Mutational analysis of a minibinder designed against BssR

The target was BssR, a biofilm regulator from the Enterobacteriaceae. The site was a largely helical surface with an adjoining loop, approached by two helices of a 77-residue minibinder.

Target sequence: MPGRHKQDLVQKMIAAQSELQRYLILHKAKGYMADSDSAQLREILFGLCSTLREQFPLFRSILTQEEVMAFQEGTGALTTAALCLMGGKHDCPRFVAVDTAKLEQNLKIVQRATGYLTRNHTVQDA

Starting binder sequence: SEREVLEVLNEKLEEGAKEGGSITLKQMKDILYLIQEQIINYGALENPDPEIMAEFKSFEKAAKRVIEEIKERARRQ

The predicted pose of the binder on its target:
């Protein structure tokens, strides 16, 4: 069922999108991020990116070029987000300076990708 | 995009190579893994740009060297 495999990949990307969004909401509420919060998000994004990369080549041939581009952009944005959560200069003990503007930029890219992948399926199903 | 990934990778590799930098050995190994995954993922595209692929492979070599440099610093301490 090619449509089911695509939908599984889209759901994984949505899960990663949700975790990144939660992190940014928490940062907005607190004004800073603990190192442990960044480490937890980084591990989640790393695992999801690895899964997406393993599965995407298996099903790429059944995707349109637009769908391939959306998956590539979403995966790339999650990779960039994971990288942004590595290291970081500390202004205060046990907190990290995270480039939240870059994280927000990449969240928007992931949202556009998942939005496209969930909206345009009706043409194929009708 | 791949260019954005490459830009951030360069920043993290430079930070890792710096004595007293904030990138831990574990994080640098994770960076190497991400680079290796990018090589696989980007290479699976229909028409991968060979210059972008060469940059990822160059960063893979750099990450391996930085990992060894971090290990060497730890031995000298």
């Amino acid at each position: 069922m090619p449509g089911r495999h695509k939908q599984d990949l889209v759901q994984k990307m949505i899960a990663a999108q949700s975790e990144l969004q939660r992190y940014l909401i928490l940062h907005k509420a607190k004004g800073y991020m603990a190192d442990s919060d960044s480490a937890q998000l980084r591990e989640i994004l790393f695992g999801l990116c690895s899964t997406l990369r393993e599965q995407f080549p298996l099903f790429r041939s059944i995707l349109t070029q637009e769908e391939v581009m959306a998956f590539q952009e979403g995966t790339g944005a999650l990779t960039t987000a994971a990288l942004c959560l590595m290291g970081g200069k500390h202004d205060c003990p046990r907190f990290v300076a995270v480039d939240t503007a870059k994280l927000e930029q990449n969240l928007k890219i992931v949202q556009r990708a998942t939005g496209y992948l969930t909206r345009n399926h009706t043409v194929q199903d009708a | 995009s791949e260019r954005e990934v490459l830009e951030v990778l360069n920043e993290k590799l430079e930070e890792g190579a710096k004595e007293g930098g904030s990138i831990t050995l574990k994080q640098m190994k994770d960076i190497l893994y991400l680079i290796q995954e990018q090589i696989i993922n980007y290479g699976a595209l229909e028409n991968p740009d060979p210059e972008i692929m060469a940059e990822f492979k160059s960063f893979e070599k750099a990450a391996k060297r930085v990992i060894e440099e971090i290990k060497e610093r730890a031995r000298r301490q």

Initially, the binder's first helix lay against target Thr79, Leu83 and Lys102, and its second ran across Met86, Phe46 and Arg53. The connecting loop met the target loop from Met86 to Gly88. All structures and outcomes described here were computed, and none was measured experimentally. Each design was made from, and compared with, the best so far, termed the reference.

1. With N41K, predicted affinity decreased. Asn41, on the binder's second helix, had rested against target Arg53, whereas lysine only grazed Gln72, Thr75 and Gly76. A positive side chain may have been poorly suited to the neighbourhood of the arginine, and the starting design remained the reference.

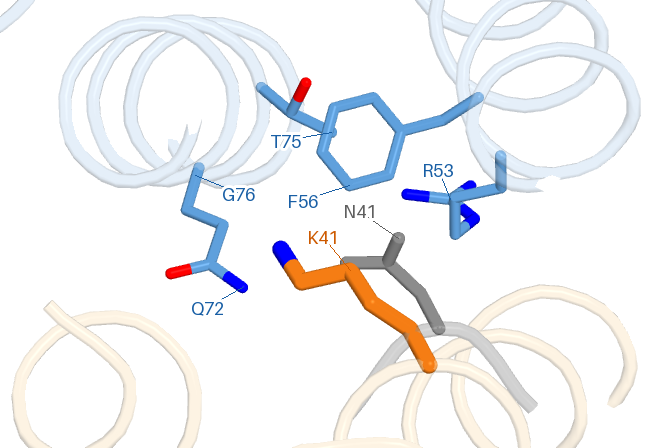
N41K near target Arg53, Gln72, Thr75 and Gly76, with the old side chain gray, the new one orange and target residues blue. In every panel, a dashed line is a polar contact in that particular model; some don't hold up in repeat predictions, and the text doesn't count them.

2. The combination of K26H, Q27M and E46W came out behind in the prediction. On the second helix, Met27 still lay against target Met86 but lacked the amide that had hydrogen-bonded to the Gly87 backbone, and His26 lost a marginal contact with Glu43. The binder's loop residue Trp46 gained packing against target Gln72. The lost hydrogen bond was a plausible cause, although no mutation was isolated.

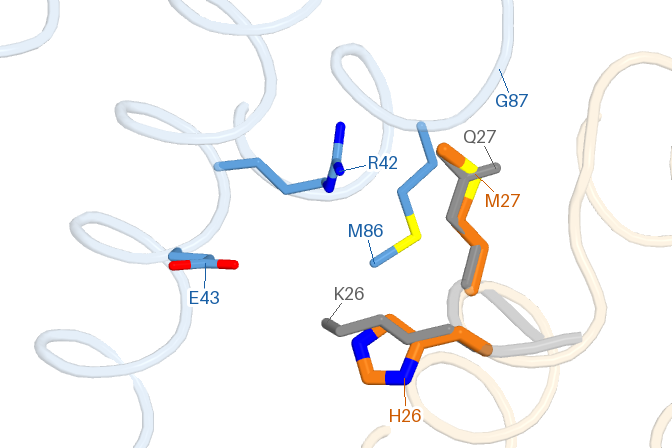
Q27M and K26H with target Arg42, Glu43, Met86 and Gly87.

3. I23F made the modelled interaction much weaker. Ile23, in the loop between the first two binder helices, had packed against target Met86. The variant could not be placed reliably on the target, suggesting that a rigid aromatic ring did not fit where the smaller, branched side chain had.

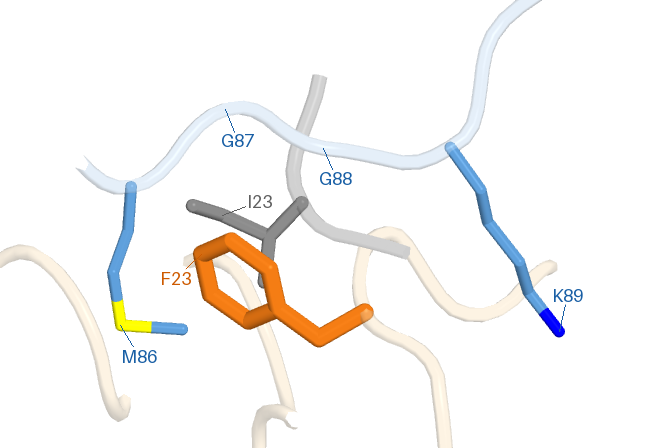
I23F beside target Met86, Gly87, Gly88 and Lys89.

4. D30E left predicted affinity essentially unchanged. Asp30, on the second helix, had lain against target Phe46. The longer glutamate reached Met86 and formed a salt bridge with Arg42, but also approached the negative Glu43, while binder Lys26 came near the positive Arg42. Attraction and repulsion may have cancelled, and the mutation was not retained.

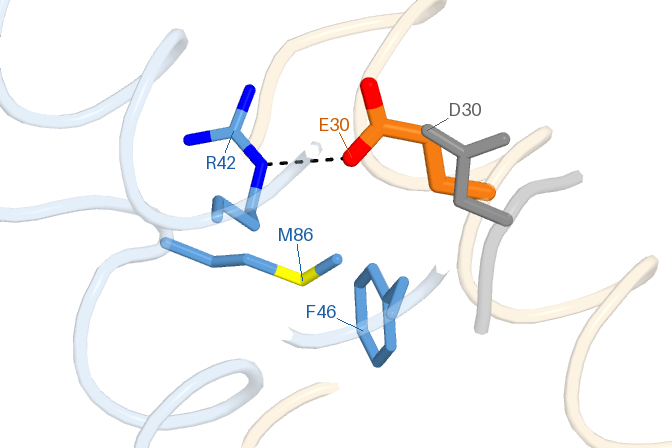
D30E with target Arg42, Phe46 and Met86.

5. The modelled interaction became weaker with N41D. Aspartate replaced the packing against target Arg53 with a salt bridge, while binder Val5 lost contact with Thr79. Since both a positive and a negative residue had now fared worse than asparagine, simple charge pairing did not appear to govern position 41.

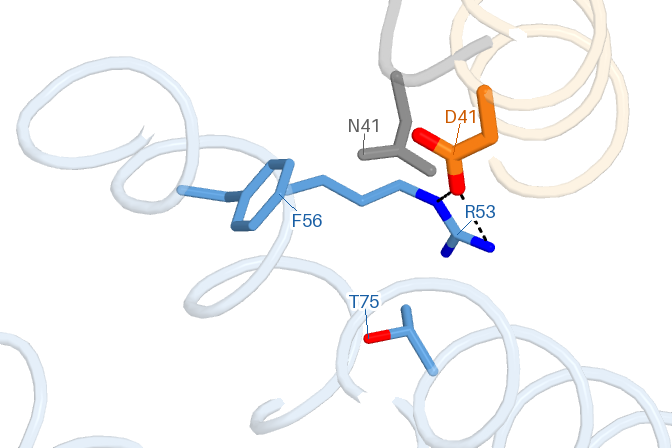
N41D with target Arg53, Phe56 and Thr75.

6. I31K came out far behind in the prediction. Ile31, on the second helix, had made a hydrophobic contact with target Met86, and the lysine variant had no dependable binding arrangement. The likely reason was the cost of burying a charge against a nonpolar surface.

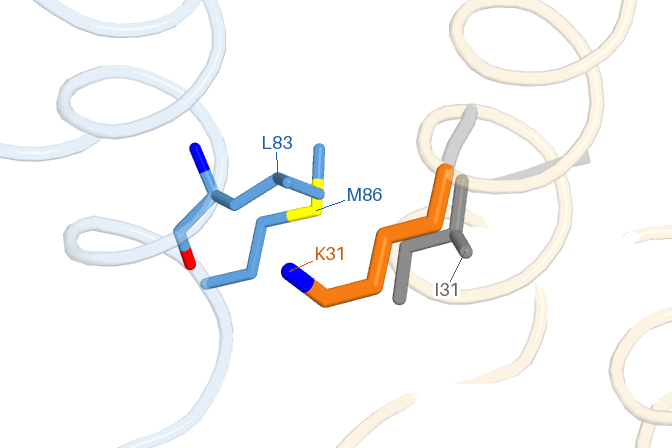
I31K, overlaid on the reference pose, with target Leu83 and Met86.

7. Predicted affinity decreased sharply with K12A. From the first helix, Lys12 had donated a hydrogen bond to the backbone of target Met86, which alanine's methyl group could not do. The variant's position on the target was uncertain, consistent with the lysine helping to anchor the binder at the target loop.

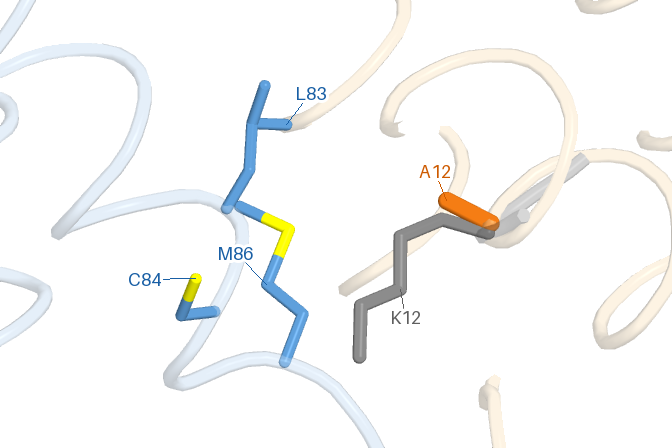
K12A, overlaid on the reference pose, with target Leu83, Cys84 and Met86.

8. Together, E4P, D30S and A44V gave a weaker modelled interaction. Pro4 kept only a faint contact with target Thr80, and Ser30 still lay against Phe46. At the end of the second helix, Val44 lost the backbone hydrogen bond that alanine had made to target Arg60. Proline and valine both favor helices less than the residues they replaced, but the responsible mutation could not be identified.

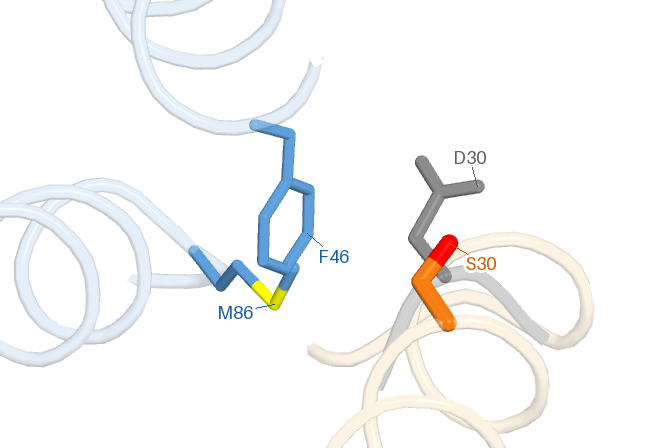
D30S with target Phe46 and Met86.

9. V5T came out ahead in the prediction and became the reference. Val5, on the first helix, had packed against target Thr79. Threonine, similar in shape but bearing a hydroxyl, instead hydrogen-bonded to Thr80. Binder Lys12 also gained contact with target Cys84, Ile31 with Leu83, and Glu15 a hydrogen bond to the Gly88 backbone. The small polar group appeared to suit this threonine-lined surface and may have improved the seating of both helices.

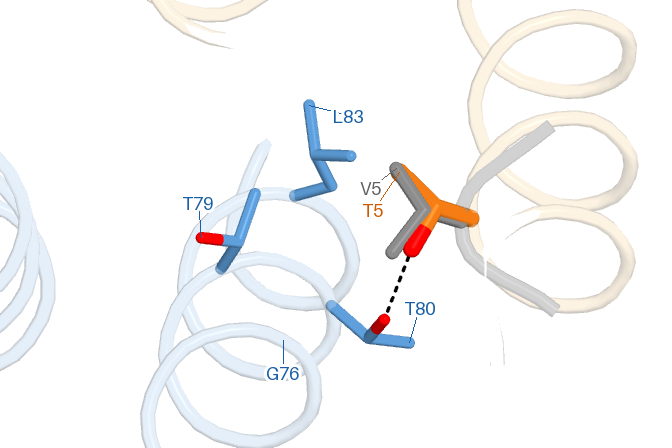
V5T with target Gly76, Thr79, Thr80 and Leu83.

10. With L34F, the modelled interaction became far weaker. Leu34, midway along the second helix, had touched target Phe46, Thr79 and Leu83. Phenylalanine kept only the latter two, and neighbouring binder Tyr33 lost both its packing against Phe46 and its hydrogen bond to Ser50. The ring was probably too bulky for this space and displaced the helix.

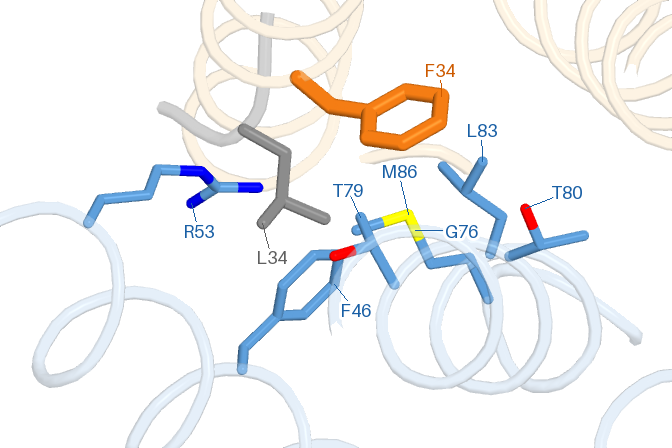
L34F among target Phe46, Thr79, Leu83 and Met86.

11. N41G increased predicted affinity and was carried forward. In the current reference, Asn41 had no persistent target contact, and glycine merely brushed Gln72. Binder Gln38 gained a hydrogen bond to that residue, although Glu11 lost a salt bridge to target Lys102 and Glu15 its bond to Gly88. Removing the side chain may have let the helix settle closer, but the contacts alone did not clearly explain the gain.

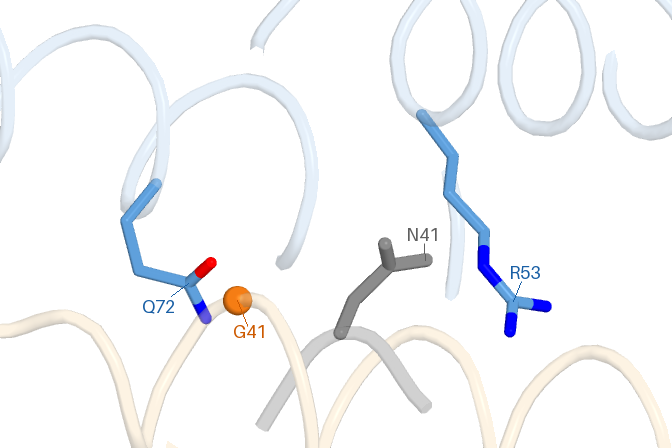
N41G with target Arg53 and Gln72.

12. The modelled interaction grew stronger with D30E, E37L and I40E, and all three entered the reference. Along the second helix, Glu30 added a salt bridge to target Arg42 while remaining near Phe46 and Glu43. Leu37 kept the contacts with Cys49 and Arg53 and added Thr75. Glu40 packed against Arg53, which isoleucine had scarcely reached, and formed a salt bridge with it. In effect, the acid moved one helical turn, leaving a nonpolar residue against Cys49. D30E alone had been neutral in an earlier background, which pointed to the other two mutations without establishing their roles.

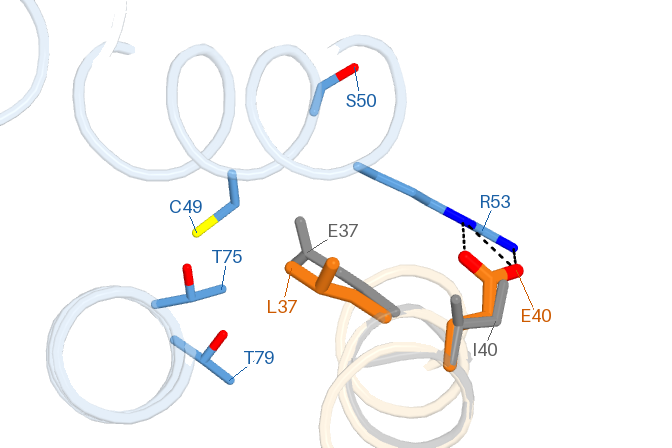
E37L and I40E with target Cys49, Ser50, Arg53 and Thr75.

13. E30N, I31M and E40R together decreased predicted affinity. Asn30 lost the salt bridge to target Arg42, and Arg40 exchanged the one to Arg53 for a backbone hydrogen bond and contact with Pro57. Met31 still met Leu83 and Met86. Binder Tyr33 also lost its bond to target Ser50, and Leu37 its contact with Thr75. Removing both acids was a plausible, though unisolated, cause.

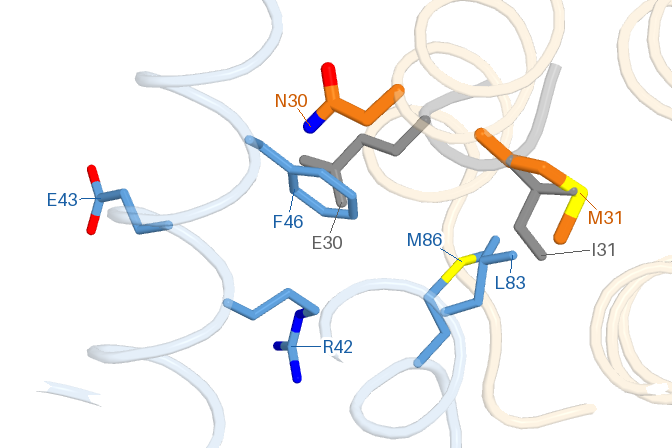
E30N and I31M with target Arg42, Glu43, Phe46, Leu83 and Met86.

14. The design bearing I31L, E40M and E46L came out behind in the prediction. Leu31 preserved the packing against target Leu83 and Met86, but Met40 and Leu46 made no lasting contact, forfeiting the salt bridge to Arg53 and a hydrogen bond to Gln65, respectively. Binder Tyr33 and Leu37 lost the same contacts as in the preceding design. The polar edge of the site seemed poorly served by hydrophobic residues, though the three effects could not be separated.

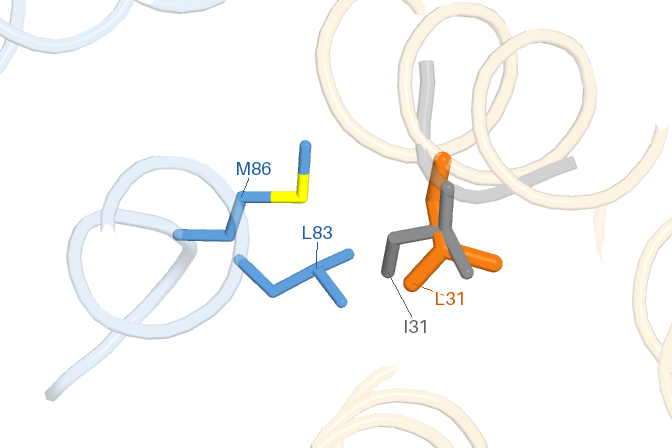
I31L with target Leu83 and Met86.

15. E4D made no appreciable difference to the modelled interaction and was not kept. Glu4, early in the first helix, had touched target Thr80 and hydrogen-bonded to Asn106, and the shorter aspartate maintained neither contact. Binder Glu7 gained a salt bridge to target Lys102, while Glu30 lost its own to Arg42. The contacts at position 4 thus appeared dispensable or readily compensated.

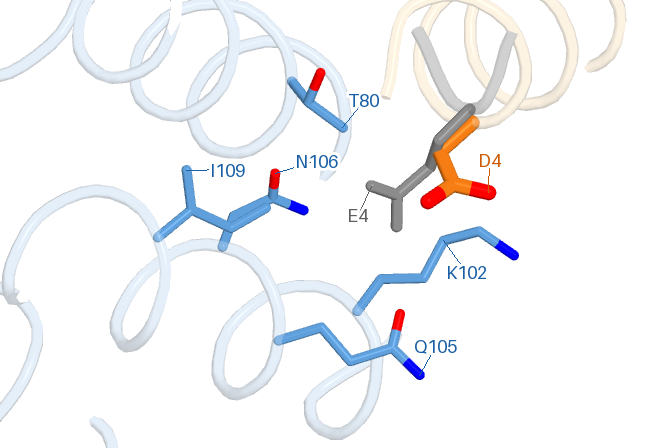
E4D with target Thr80, Lys102, Gln105 and Asn106.

16. Predicted affinity decreased with L37Y. Tyrosine retained all of leucine's packing partners, target Cys49, Arg53 and Thr75, and added a hydrogen bond to Thr75. The contacts therefore did not account for the result, although burying the hydroxyl may have cost more than the new bond returned.

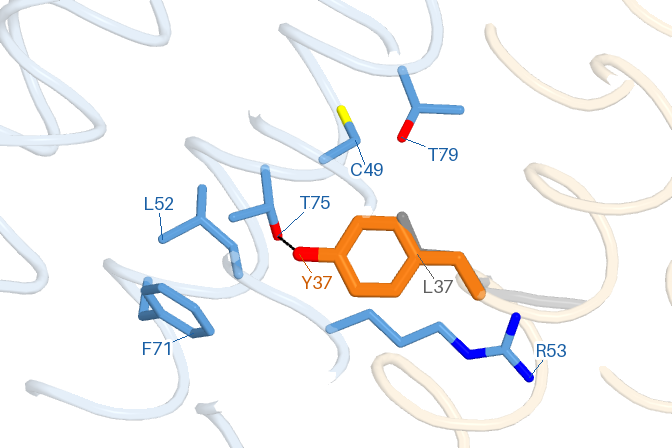
L37Y among target Cys49, Leu52, Arg53, Phe71 and Thr75.

17. E4Q, L9V and E30W finished level with the reference in the prediction and were not adopted. Gln4 added a hydrogen bond to target Gln105, whereas the shorter Val9, also on the first helix, nearly lost contact with Leu83. Trp30 gave up the salt bridge but spread across Arg42, Glu43, Phe46 and Met86. Broad packing may have substituted for charge pairing, or gains and losses may have offset each other.

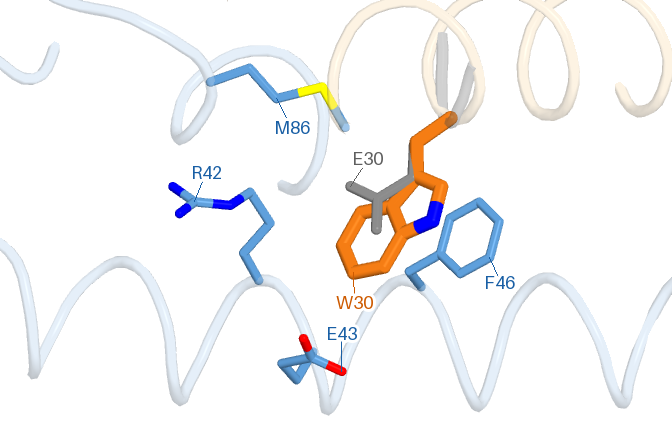
E30W with target Arg42, Glu43, Phe46 and Met86.

18. With E15D, L37F and G41T, predicted affinity stayed about the same, and the reference stood. Asp15 lost the hydrogen bond to the target Gly88 backbone, which Glu15 had regained in this reference. Phe37 extended its packing to target Leu52 and Phe71, and Thr41 met Phe56, Phe71 and Gln72, while binder Gln38 lost its bond to Gln72. An aromatic ring at 37 and a small side chain at 41 were thus tolerated in this combination, without net benefit.

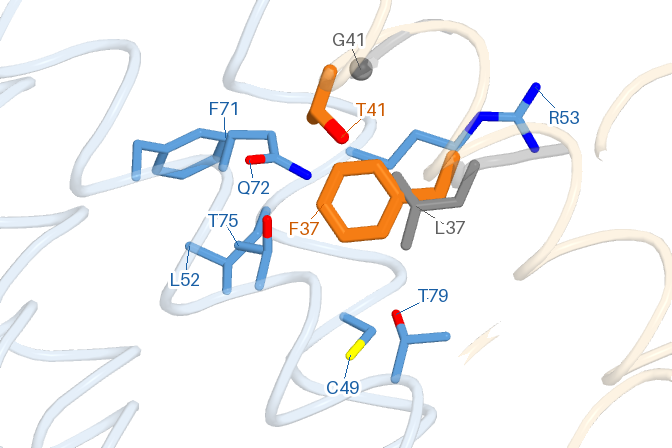
L37F and G41T with target Cys49, Leu52, Arg53, Phe71, Gln72 and Thr75.

19. Y33F left the modelled interaction about as strong as before and was not retained. On the second helix, phenylalanine preserved the packing against target Phe46, Ser50 and Arg53 and lost only the hydrogen bond to Ser50. The hydroxyl evidently contributed little, so the loss of this bond was unlikely to explain the earlier declines in which it occurred.

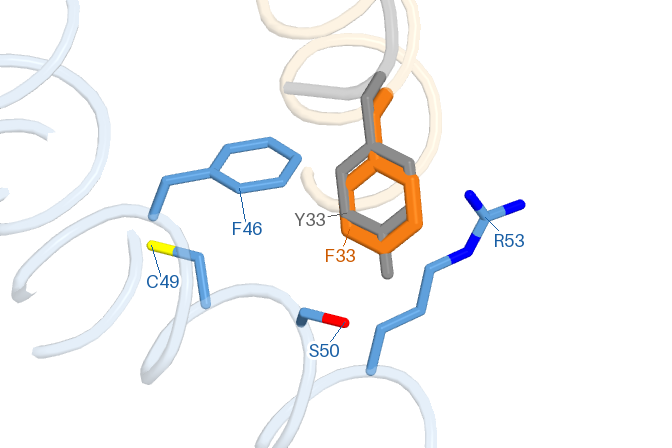
Y33F with target Phe46, Cys49, Ser50 and Arg53.

The best design overall was design 12, which carried V5T, D30E, E37L, I40E and N41G. It came out far ahead of the start in the prediction, with a confidently modelled interface.

Final binder sequence: SERETLEVLNEKLEEGAKEGGSITLKQMKEILYLIQLQIEGYGALENPDPEIMAEFKSFEKAAKRVIEEIKERARRQ

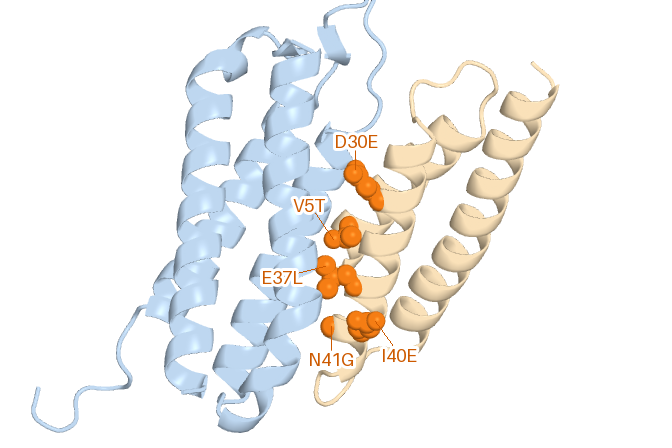
The final complex, with the target pale blue, the binder pale orange and side chains differing from the start shown as orange spheres.

The predictions favored a binder that covered target Phe46, Leu83 and Met86 with closely fitting aliphatic residues, namely Ile23, Ile31 and Leu34, and reached the Met86 backbone with a long hydrogen-bond donor, Lys12. Single mutations at these four positions caused the largest predicted losses. Around this core, they favored a small hydroxyl-bearing residue at position 5 facing target Thr80, and glycine at 41. Leucine at 37 and glutamate at 40, beside target Cys49 and Arg53, were supported as part of a combination with Glu30. Positions 4 and 30 were more permissive, and the ring at 33 did not need its hydroxyl. The changes to avoid, on these predictions, were phenylalanine at 23 or 34, a positive charge at 31, truncation of Lys12, tyrosine at 37 and either charge at 41. An added salt bridge or hydrogen bond did not by itself ensure higher predicted affinity.